Fitting a Minibinder to a DUF488 Domain

How does a small protein grip a helical surface where leucines and valines lie among glutamates, lysines and arginines? It must cover the greasy side chains while leaving the charged ones access to water or a partner. That is the problem posed by our target, a DUF488 domain-containing protein from Methanoregulaceae. Every structure and outcome here comes from a prediction model, and none has been measured in an assay.

Target sequence: MIKAKHIGDPVSADDGLRVLIEPAWPKDVGRTRAPLNMWLKDLAPSQKLFARLQDNTLNWGDFVLLYSVELEKNREYFPGLQDHNRNGGLTLLHASSDDDHNAAVALKMILEDEDRMAKDPRIV

Starting binder, with 66 residues: NEEELEREFRREMRKVRRFAREAAKEGDEERFEEALDEALEIIDKFPPVTDNGSFDRAQLFSFARD

The two are predicted to dock like this:
């Protein structure tokens, strides 16, 4: 199961690969001692899209769908992330104030949906 | 009926995602933006709420549960 956590949440031994998906490095986090393995800002939603989620001009479901279309630009990252998840775990990190509706949660949903579709090739 | 609308929505979204992927592989930014616009049109065509209890589009990702 892919995890989604705030970058400030305690590190857990079963987090596996810890990947930050914010478009900019979070304030007050030192880069050399940050508790993460990778910063993949290319996977962050566009600022325009995320702003519409935050100002409620785009509901959560529509945000996730549009984000999934944006992610087609960077799908080359998906196989590696799925491999890490299978071989030690994957934790997606965010710096949002909303723990329920953020880019990490949306990407978790999209990656888990992609994995289910790959395991059942008869799904059309 | 709602099952037909859901199947059609899924089909249309799969087409748009495939189109977006192809545009991205070609480095065609204009065609990629067209895919994003098409996704918005599909969202508007299949509203998330109706008087009789519409499907929640976020649940489409949970449809992979089976």
């Amino acid at each position: 199961m892919i995890k989604a956590k705030h970058i400030g949440d305690p590190v857990s031994a079963d987090d596996g690969l810890r990947v930050l998906i914010e478009p900019a490095w979070p304030k007050d986090v030192g880069r050399t001692r940050a508790p993460l393995n990778m910063w993949l800002k290319d996977l962050a939603p566009s600022q325009k899209l995320f702003a519409r989620l935050q100002d409620n001009t785009l509901n959560w479901g529509d945000f996730v769908l549009l984000y999934s279309v944006e992610l087609e630009k960077n799908r080359e990252y998906f196989p590696g992330l799925q491999d890490h998840n299978r071989n030690g775990g994957l934790t997606l990190l965010h710096a949002s104030s909303d723990d329920d509706h953020n880019a990490a949660v949306a990407l978790k949903m999209i990656l888990e949906d992609e994995d289910r579709m790959a395991k059942d090739p008869r799904i059309v | 009926n709602e099952e037909e609308l859901e199947r059609e929505f899924r089909r249309e979204m799969r087409k748009v995602r495939r189109f977006a992927r192809e545009a991205a592989k070609e480095g065609d930014e204009e065609r990629f933006e067209e895919a994003l616009d098409e996704a918005l049109e599909i969202i508007d065509k299949f509203p998330p709420v109706t008087d009789n209890g519409s499907f929640d589009r976020a649940q489409l990702f949970s449809f992979a549960r089976d």

The binder meets the target with three helices. Each new design is made from the baseline, the best design so far, and compared with it.

Q: What happens with R17L in the first helix and A39V in the second?

A: The design ranks lower and is set aside. Binder Arg17 forms salt bridges with target Glu72 and Glu114, whereas leucine lies against target Leu65 and Val69 in a different pose. Binder Val39 rests on target Leu66, which alanine only grazes. The lost charge pairs may matter, but either change could be responsible.

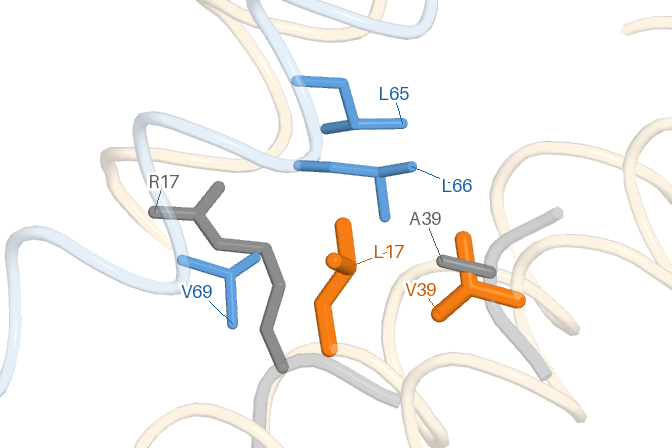
R17L and A39V near target Leu65, Leu66 and Val69, with the old binder laid onto the new pose, old side chains gray, new ones orange and target residues blue. The close-ups each come from a single predicted structure, whose polar contacts are dashed; the discussion ignores those that don't recur across predictions.

Q: What does R57E do in the third helix?

A: The ranking is essentially unchanged, and the baseline stays. Binder Arg57 pairs with target Asp62 and touches Leu65, while glutamate merely brushes target Gly61. That salt bridge seems dispensable here.

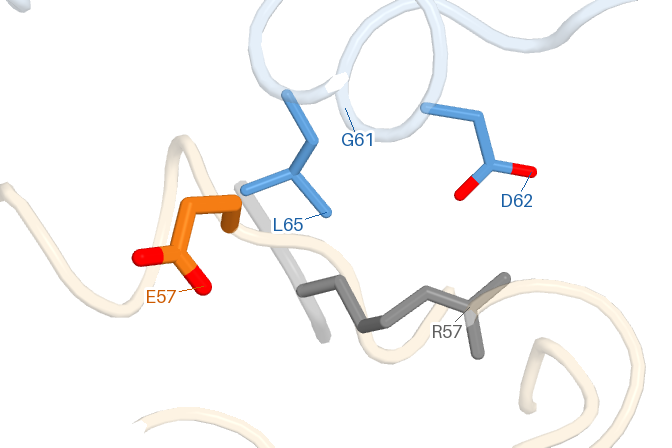
R57E beside target Gly61, Asp62 and Leu65.

Q: Suppose we make F32S and I43E in the second helix?

A: The design is far less likely to bind, by the model, and is dropped. In the baseline, binder Phe32 lies along target Glu70 and Lys73, and binder Ile43 against target Asp62 and Leu66. The variant has no reliable pose, so we can only suspect the lost ring, the acid placed near Asp62, or both.

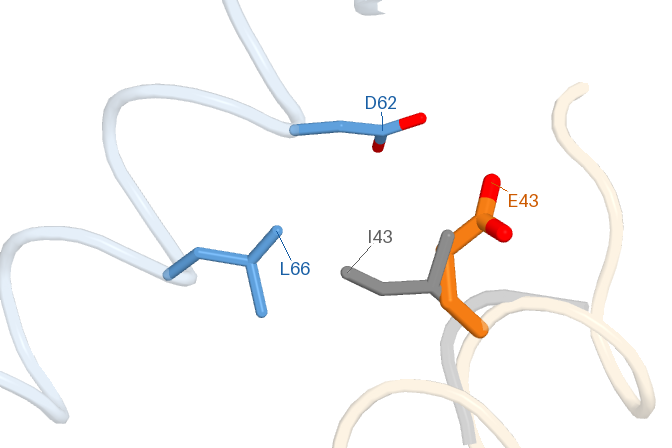
I43E laid onto the earlier pose, near target Asp62 and Leu66.

Q: How do R14Q, A20D and R21L fare in the first helix?

A: They rank far lower, and the model cannot place the binder with confidence. In the baseline, which stands, binder Arg14 hardly reaches the target, but Ala20 and Arg21 both sit against target Glu72. Adding an acid and removing a base there plausibly causes repulsion.

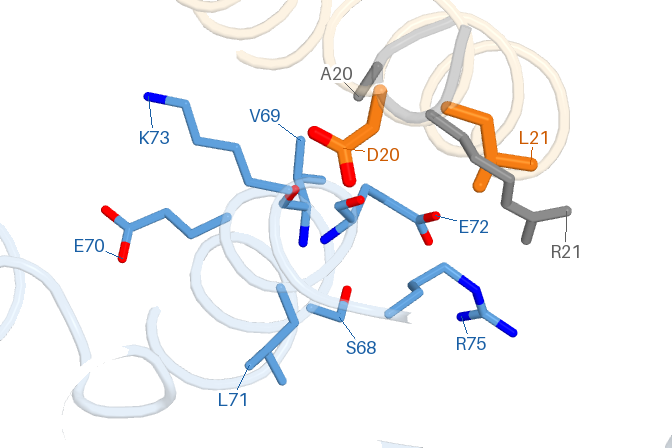
R21L and A20D laid onto the earlier pose, along target Ser68 to Lys73 and Arg75.

Q: What about R17F alone?

A: It is predicted to stabilize the complex and becomes the baseline. Binder Phe17 gives up arginine's salt bridges and spreads over target Ser68, Val69 and Glu72. The pose shifts, and binder Arg65 takes up the pairing with target Glu114. A flat ring probably covers this stretch of helix better than a flexible, charged chain.

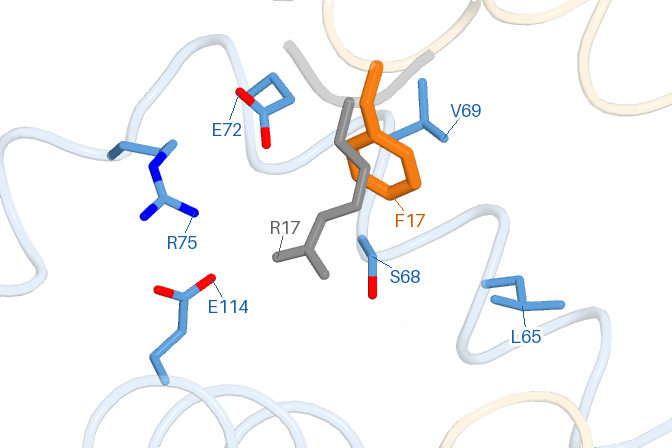
R17F among target Leu65, Ser68, Val69, Glu72, Arg75 and Glu114.

Q: What follows from F17K with L36A?

A: This pair ranks lower, so neither change is kept. Binder Lys17 still reaches target Ser68 and Glu72 but leaves Val69. Binder Leu36 covers target Val69 and Glu70, while alanine only skims Leu66. Both changes uncover Val69, a likely cost.

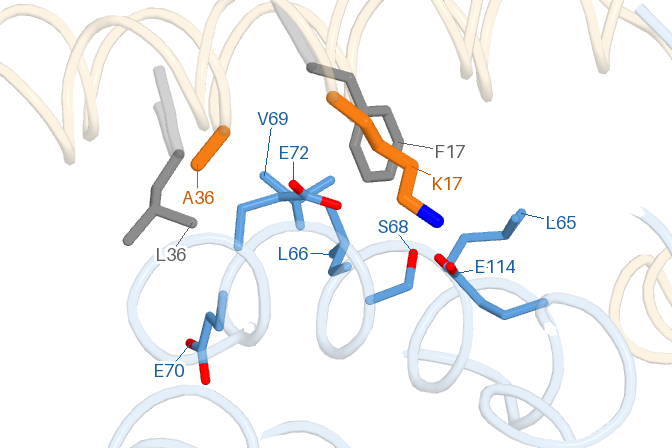
F17K and L36A near target Leu65, Leu66, Ser68, Val69, Glu70 and Glu72.

Q: How does the second helix respond to E29R, L36F and L40I?

A: The changes are predicted to destabilize the complex and are discarded. Binder Glu29 pairs with target Lys73, but arginine finds no lasting partner. Binder Phe36 adds target Leu66 to leucine's contacts, and Ile40 stays on Leu66. The charge reversal is a reasonable suspect, though it is not tested alone.

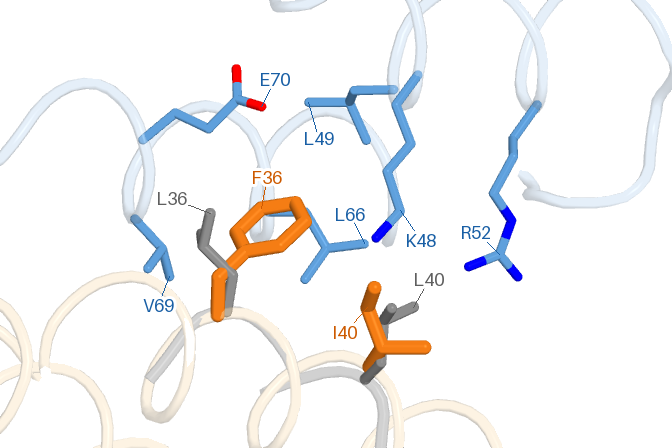
L36F and L40I near target Lys48, Arg52, Leu66, Val69 and Glu70.

Q: And R21I, A24Q and I43Y together?

A: The design ranks far lower, with no dependable pose, and the baseline holds. Binder Arg21 now pairs with target Glu72, which isoleucine cannot do. Binder Ala24 sits against target Lys73, and Ile43 against target Asp62 and Leu66, so larger residues might crowd either spot.

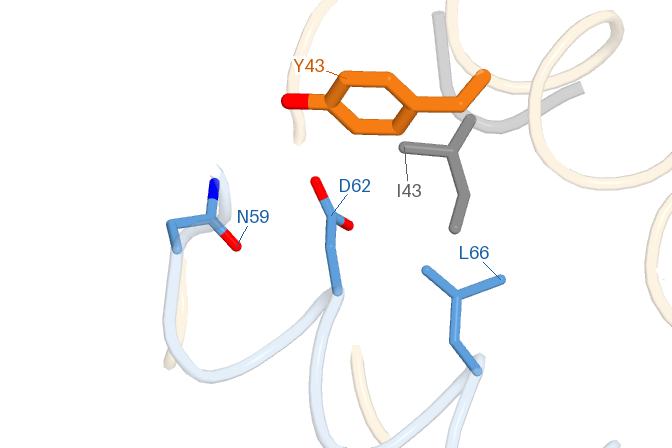
I43Y laid onto the earlier pose, near target Asn59, Asp62 and Leu66.

Q: What do F32Y and, in the third helix, S62D bring?

A: The model finds binding much less likely, and both are dropped. Binder Tyr32 hydrogen-bonds to the backbone of target Glu70 but loses phenylalanine's contact with Glu72. Binder Asp62 lacks serine's hold on target Met117. As the pose shifts, binder Phe17 also slips off target Ser68 and Glu72.

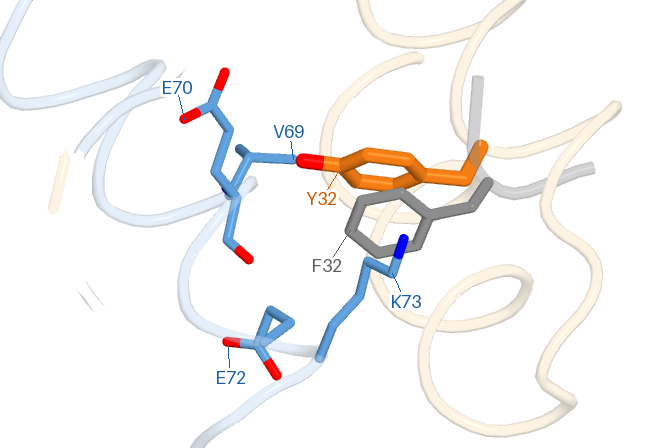
F32Y beside target Val69, Glu70, Glu72 and Lys73.

Q: Where do F17W, L36Y and L40I leave us?

A: About level with the baseline, which remains. Binder Trp17 keeps phenylalanine's contacts and hydrogen-bonds to target Glu72. Binder Tyr36 extends to target Leu66 and hydrogen-bonds to Glu70, while Ile40 stays on Leu66. Larger rings seem to fit, but the new bonds may only replace bonds to water.

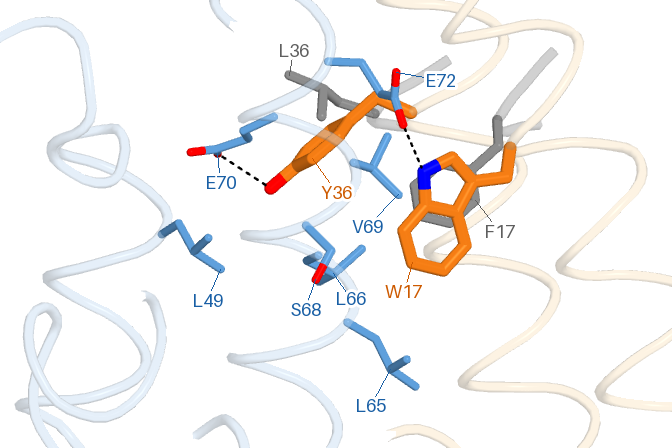
F17W and L36Y near target Leu65, Leu66, Ser68, Val69, Glu70 and Glu72.

Q: What does F32Y do by itself?

A: It ranks far lower and is not kept. Binder Tyr32 hydrogen-bonds to the backbone of target Val69 and Glu70, and again loses Glu72. The hydroxyl alone is enough to hurt, perhaps because it is costly to bury or displaces the ring.

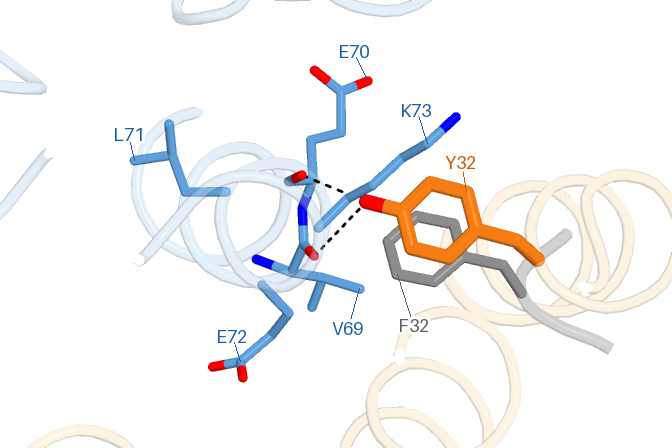
F32Y alongside target Val69 to Lys73.

Q: What comes of L40E with I43V?

A: The pair ranks higher, giving a new baseline. Binder Glu40 trades leucine's contact with target Leu66 for salt bridges to target Lys48 and Arg52, and binder Asp44 also pairs with Arg52. Binder Val43 keeps isoleucine's contacts with target Asp62 and Leu66. Matching this basic patch is the likely benefit, though valine may contribute.

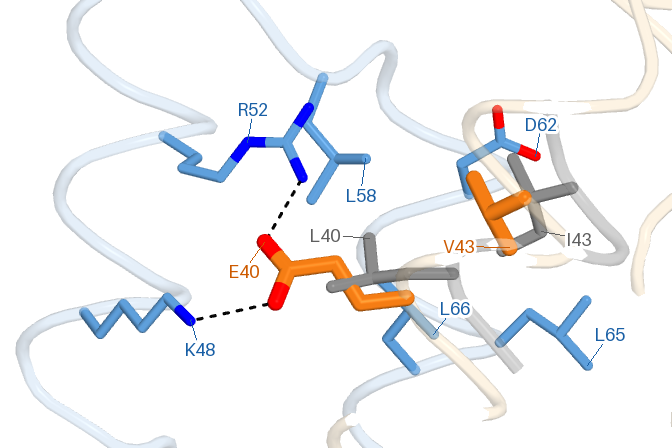
I43V and L40E near target Lys48, Arg52, Leu58, Asp62, Leu65 and Leu66.

Q: How does F32Y behave on this baseline?

A: It is predicted to destabilize the complex, so binder Phe32 stays. Tyrosine once more bonds to the backbone of target Glu70 and lets go of Glu72. An extra hydrogen bond need not mean a better fit.

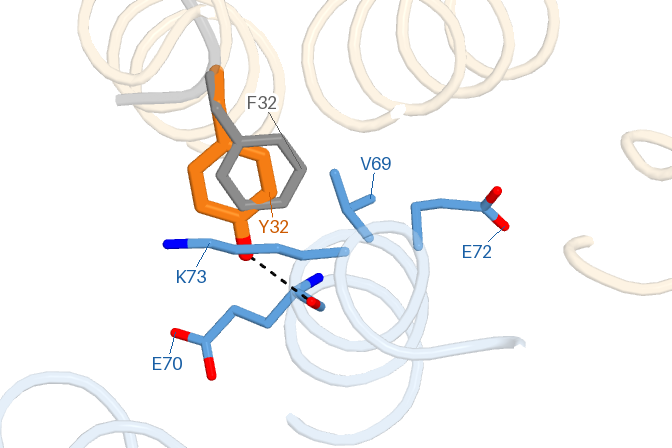
F32Y next to target Val69, Glu70, Glu72 and Lys73.

Q: What if we combine R21Y, A24L and R57E?

A: The ranking falls sharply, and all three are discarded. Binder Tyr21 loses arginine's salt bridge to target Glu72, while Leu24 contacts Glu72 as well as Lys73. Binder residue 57 is marginal before and after. The pose shifts, taking binder Phe17 and Ala20 off Glu72. Since R57E alone was neutral earlier, suspicion falls on the first helix.

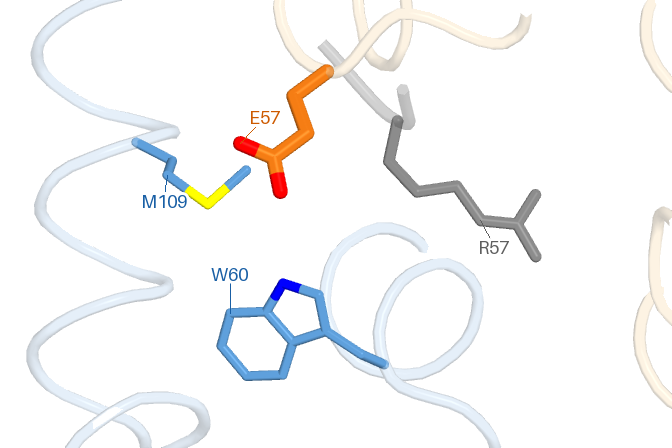
R57E near target Trp60 and Met109, with the old binder laid onto the new pose.

Q: What is the effect of V43P, F61L and A64I?

A: The design is more likely to bind, by the model, and becomes the baseline. Binder Pro43 adds target Leu58 to valine's contacts. In the third helix, binder Leu61 keeps target Val64 and Leu65, leaves Ser68, and reaches Met109, Ile110 and Asp113. Binder Ile64 meets target Leu65, where alanine had no steady contact. Broader hydrophobic coverage in a shifted pose probably helps, but no single change can claim the credit.

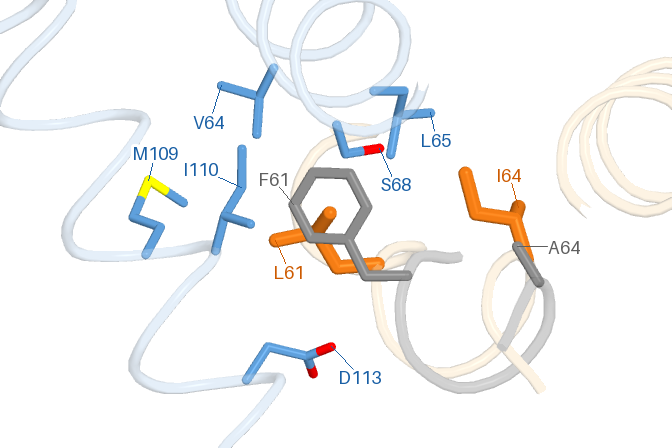
F61L and A64I among target Val64, Leu65, Ser68, Met109, Ile110 and Asp113.

Q: What happens with P43V and R57E?

A: The design ranks lower, leaving the baseline in place. Binder Val43 loses target Leu58, and binder Glu57 touches target Met109 in place of arginine's contacts with Gly61 and Asp62. Binder Met13 also leaves target Leu65 and Leu66 as the pose shifts. Proline may matter, or Arg57 may count for more in this setting.

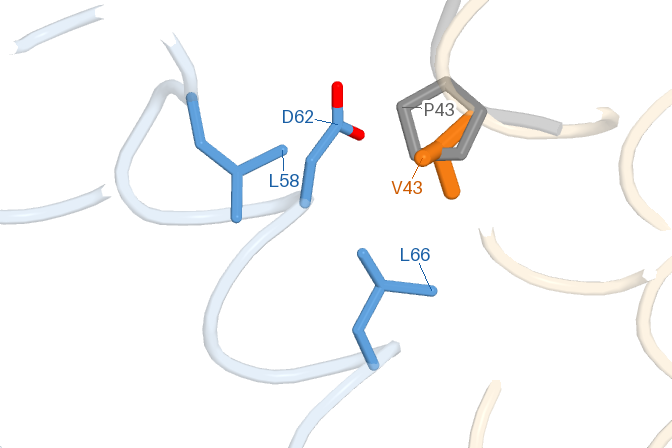
P43V beside target Leu58, Asp62 and Leu66.

The best design overall carries R17F, L40E, I43P, F61L and A64I. It ranks far higher than the start, and its predicted interface is confident.

Final binder: NEEELEREFRREMRKVFRFAREAAKEGDEERFEEALDEAEEIPDKFPPVTDNGSFDRAQLLSFIRD

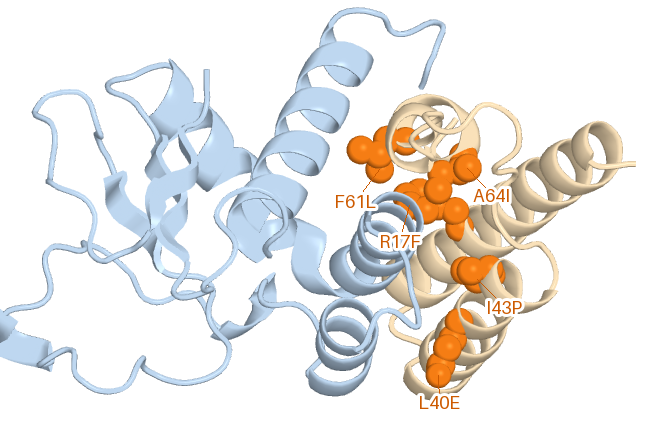
The whole final complex, with the target pale blue, the binder pale orange and side chains that differ from the start as orange spheres.

So what does this target want? The predictions favor nonpolar cover along its Val64 to Lys73 stretch: an aromatic ring at binder position 17, phenylalanine at 32 and a sizeable side chain at 36. Binder Phe9, Met13, Leu60 and Ile64 gather around target Leu65, with a compact residue at 43 against target Leu66 and leucine at 61 reaching target Met109 and Ile110.

Around that core, they favor matched charges: binder Glu40 and Asp44 facing target Lys48 and Arg52, binder Arg21 facing target Glu72, and binder Arg65 facing target Asp113 and Glu114. They argue most clearly against tyrosine at binder position 32. More tentatively, because these changes came in groups, they disfavor removing Arg21, enlarging Ala24, shrinking Leu36, or putting an acid at 20 or 43.